The surface this binder covers is a stretch of helix and an adjoining loop on a KTSC domain-containing protein from Pseudomonadota, where nonpolar side chains lie among charged ones. The binder is a helical miniprotein of 66 residues. Every structure and outcome described here is computed, not measured.

Target sequence: MDITTQSVSDTAAIHIKGPDGNYLYDDGKPVRIIVHGPASSVFAELEDRQANRAVKRLNDNDGRPNVAPIAQREAEVADDLASITVAFENLDYPPAAEKHGKDLFRALYADKKLGFIGVQIQKALRDWGNFKGASTVS

Starting binder sequence: SSAKELLALVTPEELSDFGHYLMPLYWEMEDIHARDGEEAERFYDEMEAAMKAFLRTRMEERRRAQ

In silico complex, binder last:
């Protein structure tokens, strides 16, 4: 086997499930979020930021992991996910309709009532198979 | 010794490796916390032990290579 046939794409469209576990559609079209994958430079930059944050947290707490305040963790997760998000497809977020790009993405990921979306993106980033051929996760 | 003491002894390359090691643990912690806050607390204890072991292993590998 030529191993390069197994190369992954830098991005993928993740088909979002609702909180009940069913895939979401808008007039028959899949509701998707396009993200940068683990092979991308954008993802590498995120990893560097997370590494630096983790070290700072440990140093600030005498080398011990601690539970950060929930608001701080939620804001960090939302910012991190926004930084690797390319676009929404067939997905409207009216509460931030005036926002664009990363500001829009951050607003969606910060919405606690939609927390199941960010969880799916986090899981998708850990599975390289989602980035093979830039296909939809099913 | 504490993870803070170990962090003072690692190289920038070892620190970068440590950061990459931490990333999957953050994702797993989020999953556990969404299900059970008590399980999340046990995971924090395990995470601390694993972090120390990781740092000690990297430092030992470097020492043996010198």

What does the replacement E30R do in the binder's second helix, where E30 forms a salt bridge with target R73? It is predicted to impair binding. No reliable pose emerges, but placing one positive charge opposite another is a plausible cause.

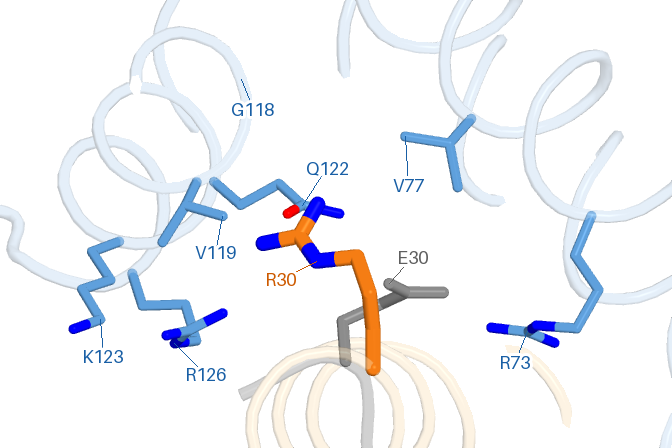
E30R overlaid on the earlier pose near target R73, with the old side chain gray, the new one orange and target residues blue. Only one of the repeated predictions is pictured each time, with dashes for its possible hydrogen bonds; a bond that most other predictions lack is treated as absent in the text.

How does E30F fare, trading the same salt bridge for an aromatic ring? This design is also inferior to the start by the score. Its placement is uncertain, though phenylalanine has no charge to offer target R73.

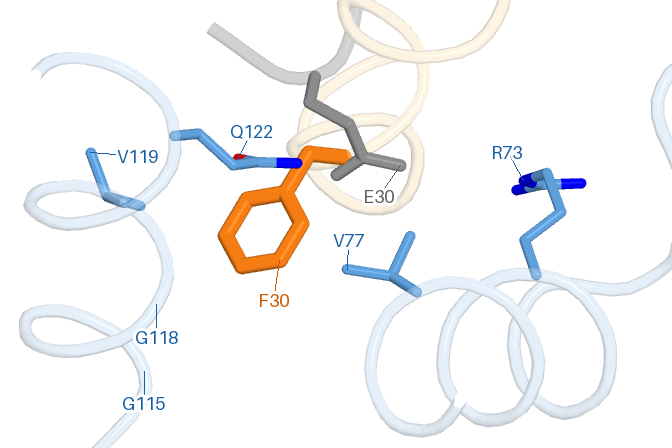
E30F near target R73 and V77.

What follows from pairing K4E with D31S? Binder K4, in the first helix, forms a salt bridge with target D62, while binder D31 has no lasting contact. The pair is expected to hurt and leaves the pose unresolved. Repulsion from target D62 may contribute, but the two effects cannot be separated.

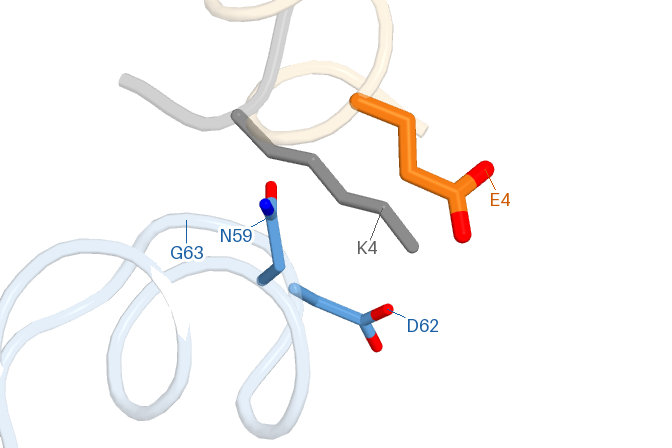
K4E overlaid on the earlier pose near target N59, D62 and G63.

What happens with L7M, at a first-helix leucine resting against target L58? Predicted binding improves greatly, and this becomes the best design so far. Methionine keeps that contact and adds target N59, probably because its longer, flexible chain reaches farther.

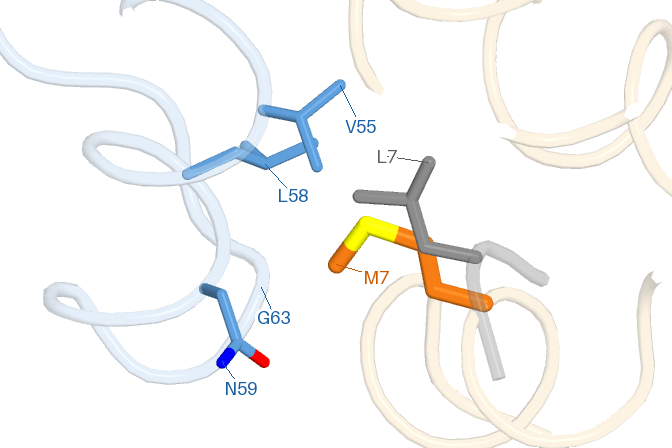
L7M beside target L58 and N59.

With L7M carried forward, how does M51Y affect the third helix, where methionine touches target L58 and P65? The design is far inferior by the score and has no dependable pose. A rigid ring may be too bulky for the space between the target's helix and loop.

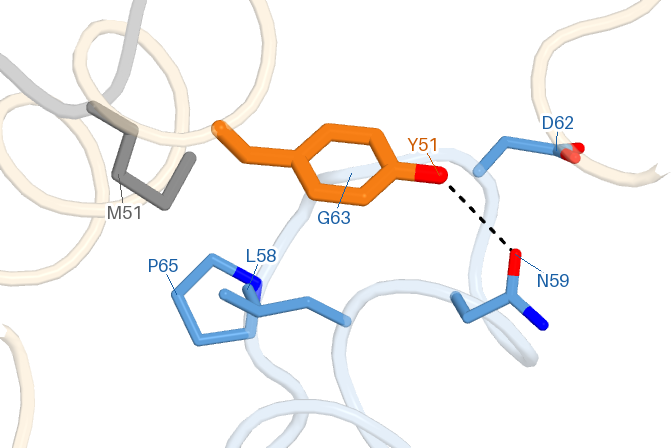
M51Y near target L58 and P65.

What about M29H, at a second-helix residue lying along target P65, N66 and V67? It is expected to hurt considerably. The binder cannot be placed with confidence, but polar histidine plausibly suits this largely nonpolar patch poorly.

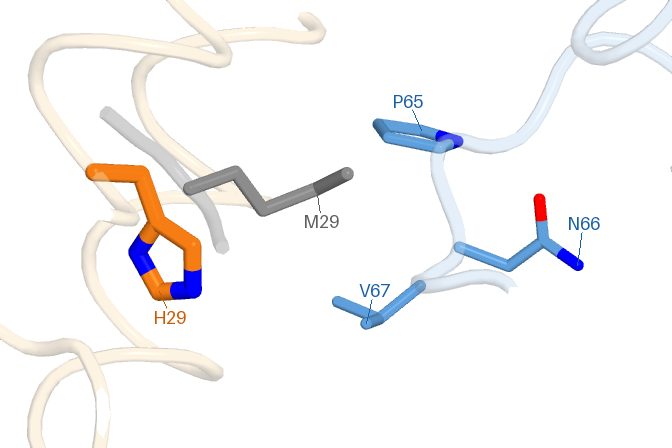
M29H overlaid on the earlier pose near target P65, N66 and V67.

Does M47L matter, at a third-helix methionine that meets target P65? It is predicted to impair binding. Leucine touches the same proline, so the contacts do not explain the difference.

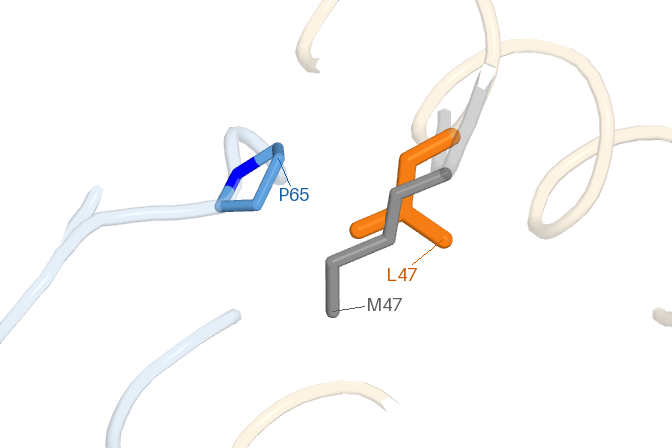
M47L beside target P65.

How does K4W compare, given that the lysine now touches target N59 as well as pairing with target D62? It is far inferior by the score. Tryptophan touches target N59, D62 and G63 and hydrogen-bonds to the asparagine, but the salt bridge disappears and binder A3 leaves target G63. The charge pair seems worth more than the added surface.

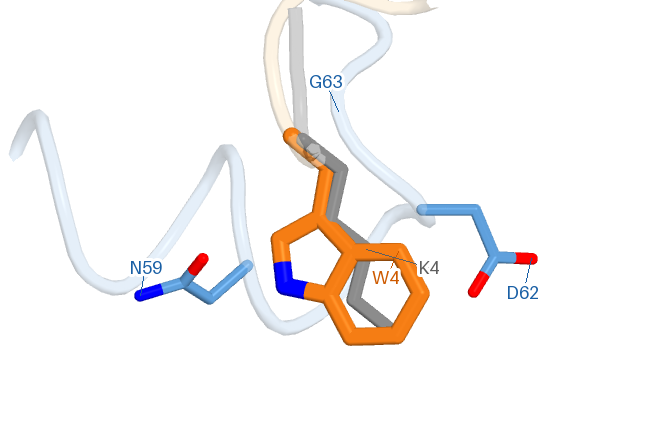
K4W beside target N59, D62 and G63.

What comes of M23V, which shortens a second-helix side chain lying against target Q50 and A51? It is expected to help and is carried forward. Valine retains only target Q50. Elsewhere, binder H20 gains target D48 and binder Y44 gains target V67, which binder E30 releases. A smaller residue may let the helices settle differently.

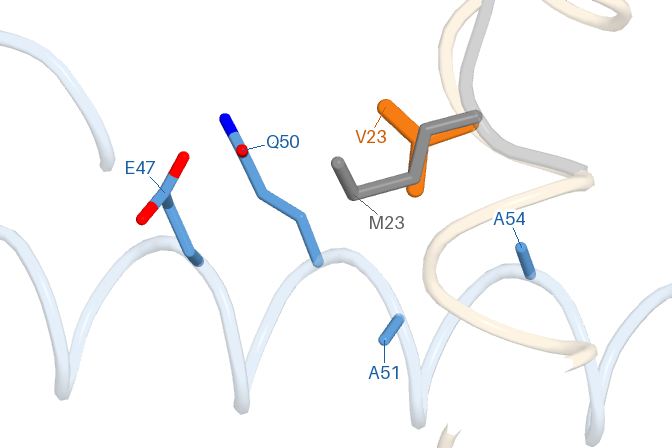
M23V near target Q50 and A51.

What does G19P do where a second-helix glycine just grazes target A51, A54 and V55? It is predicted to impair binding severely, and no trustworthy pose results. Proline lacks the backbone hydrogen a helix relies on and may distort this one.

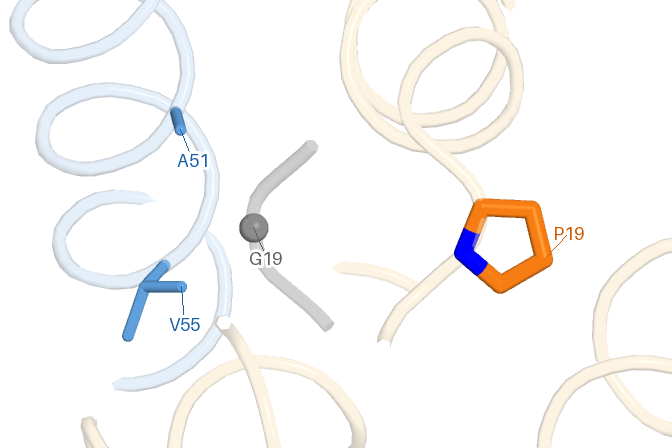
G19P overlaid on the earlier pose near target A51 and V55.

And G19V at that glycine, together with E48D at a third-helix glutamate that brushes target R64 and P65? The combination is far inferior by the score, with an uncertain pose. Valine might crowd the target helix, although the shorter acid could share the blame.

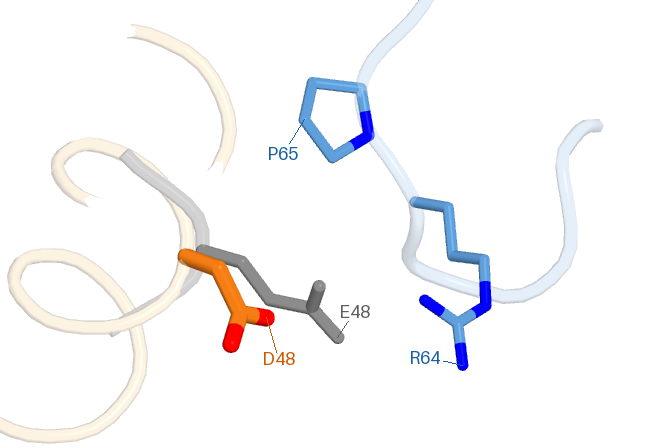
E48D overlaid on the earlier pose near target R64 and P65.

How does M51Y fare with binder V23 present, the methionine still touching target L58 and P65? Again it is expected to hurt badly, and again the placement is unreliable. Excess bulk remains a reasonable explanation.

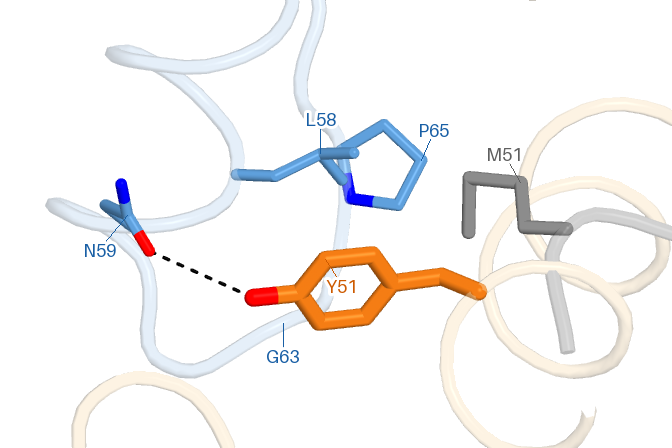
M51Y near target L58, G63 and P65.

What if M51S puts a small polar residue in that same spot? The design is superior by the score and becomes the best design so far. Serine only skims target L58, while binder E48 comes to rest on target P65. Taken with the tyrosine results, this suggests that less bulk lets the target loop fit more comfortably.

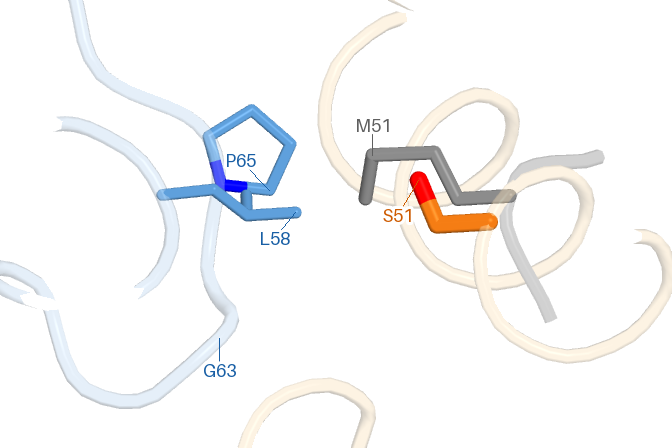
M51S near target L58, G63 and P65.

What is the effect of E30K, now that the glutamate pairs with target R57 and leans on target R73? It is predicted to impair binding. Lysine still touches target R73, but the salt bridge is gone, as is the hydrogen bond from binder Y26 to the backbone of target L58. All three replacements here remove a negative charge that the nearby arginines appear to favor.

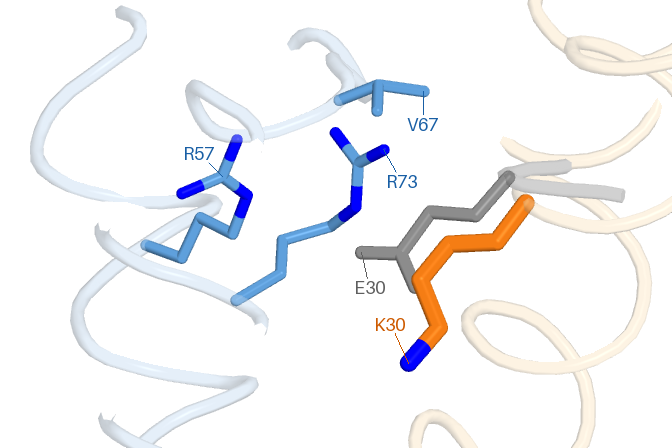
E30K near target R57, V67 and R73.

How does H20W perform, where a second-helix histidine touches target E47, D48 and A51 and hydrogen-bonds to the aspartate? It is expected to hurt. Tryptophan preserves the hydrogen bond but no longer nestles against target D48, so the larger ring may fit this acidic patch less well.

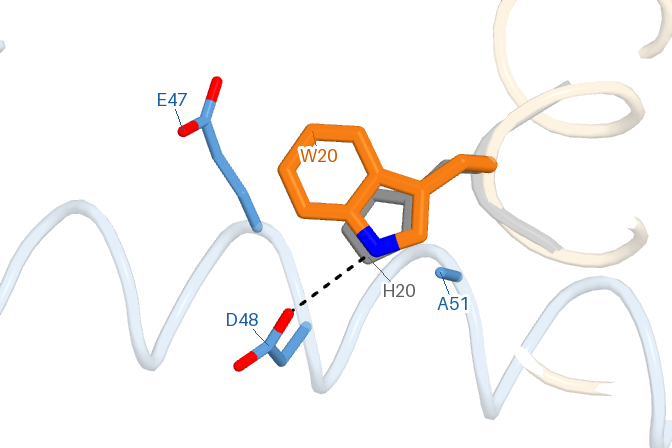
H20W beside target E47, D48 and A51.

What does E48H change, with the glutamate now resting on target P65? The design is inferior by the score. Histidine touches target R64 and P65 and hydrogen-bonds to the arginine and the backbone of target G63, yet binder K4 loses its salt bridge to target D62. That loss, or the removal of an acid near the arginine, may outweigh the new bonds.

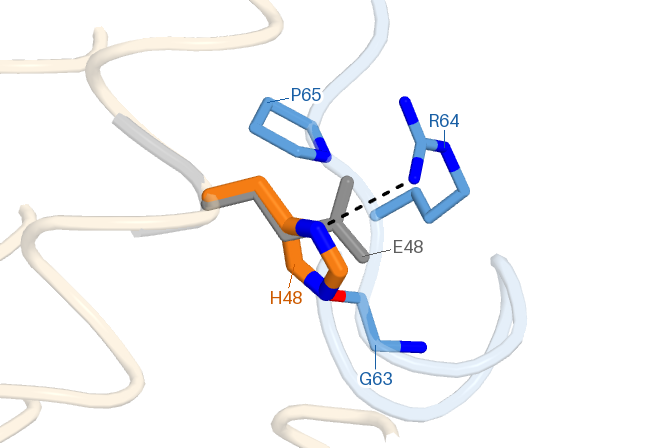
E48H beside target G63, R64 and P65.

How do M29L and Y44V act together? Binder M29 lies along target P65, N66 and V67, and binder Y44, in the third helix, touches target V67. The pair is predicted to improve binding, and both are kept. Leucine holds on to target N66 and V67, while valine meets target R64 and P65. Binder Y26 also reaches that proline, and binder E41 and D45 form salt bridges with target R64. Removing the large ring may make room for the arginine, but neither replacement can take the credit alone.

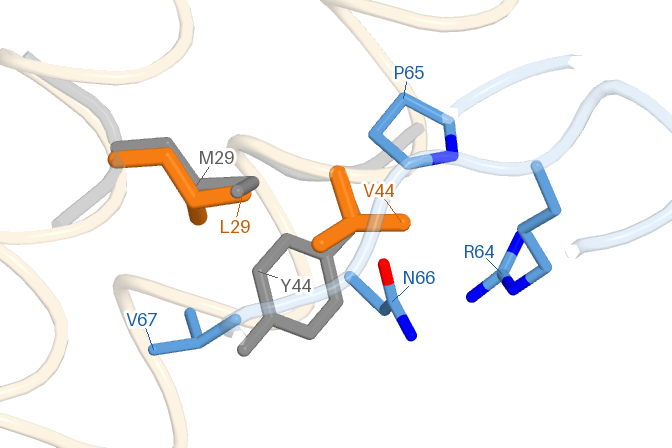
M29L and Y44V beside target R64, P65, N66 and V67.

What about S2E, in the loop at the binder's beginning, where serine scarcely meets target D62? Predicted binding is essentially unchanged, and the replacement is not kept. Glutamate finds no stable partner. Binder S1 gains hydrogen bonds to target D62 as binder K4 loses its salt bridge there, changes that may cancel.

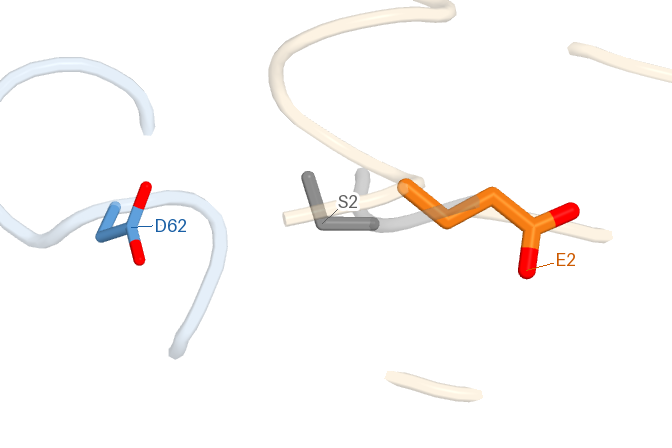
S2E near target D62.

What results from G19A with R42P? Binder G19 lightly touches target A51, A54 and V55, and binder R42, in the third helix, makes no consistent contact. The pair is expected to hurt greatly. Alanine sits against target A51 and V55, and binder V23 and L29 gain contacts, while binder H20 loses target E47. These shifts hardly explain so large a drop. Proline may disrupt its helix, or alanine may crowd the interface.

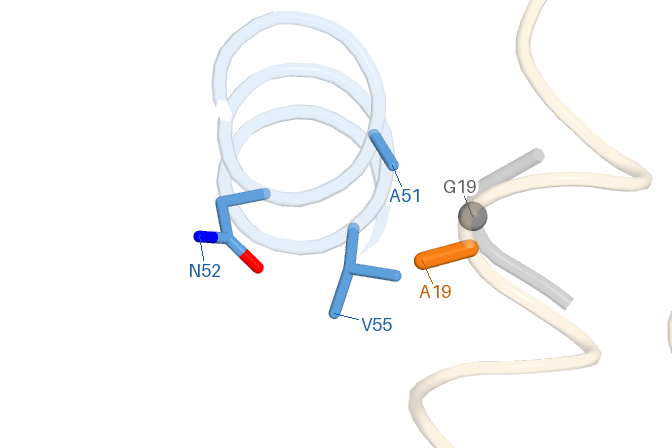
G19A near target A51, N52 and V55.

The best design overall carries L7M, M23V, M29L, Y44V and M51S. It is far superior to the start by the score, and its interface is predicted with confidence.

Final binder sequence: SSAKELMALVTPEELSDFGHYLVPLYWELEDIHARDGEEAERFVDEMEAASKAFLRTRMEERRRAQ

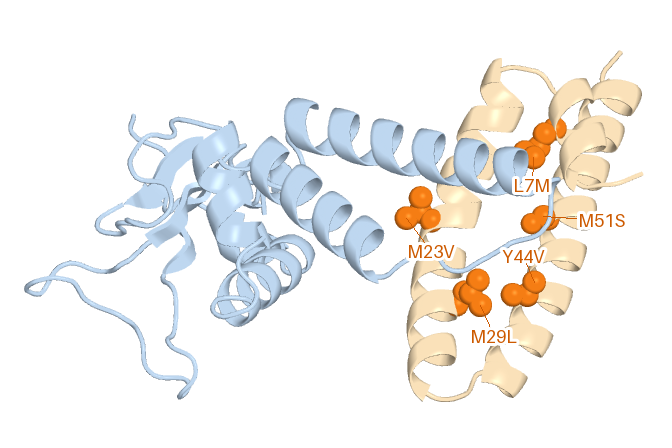
The final complex, with the target pale blue, the binder pale orange and side chains that differ from the start as orange spheres.

Against the target helix, the predictions favor a nonpolar face built from binder M7, L15, F18, L22 and Y26, covering target A54, V55 and L58. Methionine is preferred to leucine at binder position 7, and valine to methionine at 23. Against the target loop, they favor binder L29 and V44 as a pair, methionine at 47 and a small side chain at 51.

Around this core, the predictions favor complementary polar groups: binder K4 by target D62, binder H20 by target D48, binder E30 by target R57 and R73, and binder E41, D45 and E48 around target R64. They disfavor giving up the charge at binder positions 4, 30 or 48, large rings at 20 or 51, histidine at 29 and proline within the helices. Glycine remains the safest choice at binder position 19, although only proline is tested there on its own.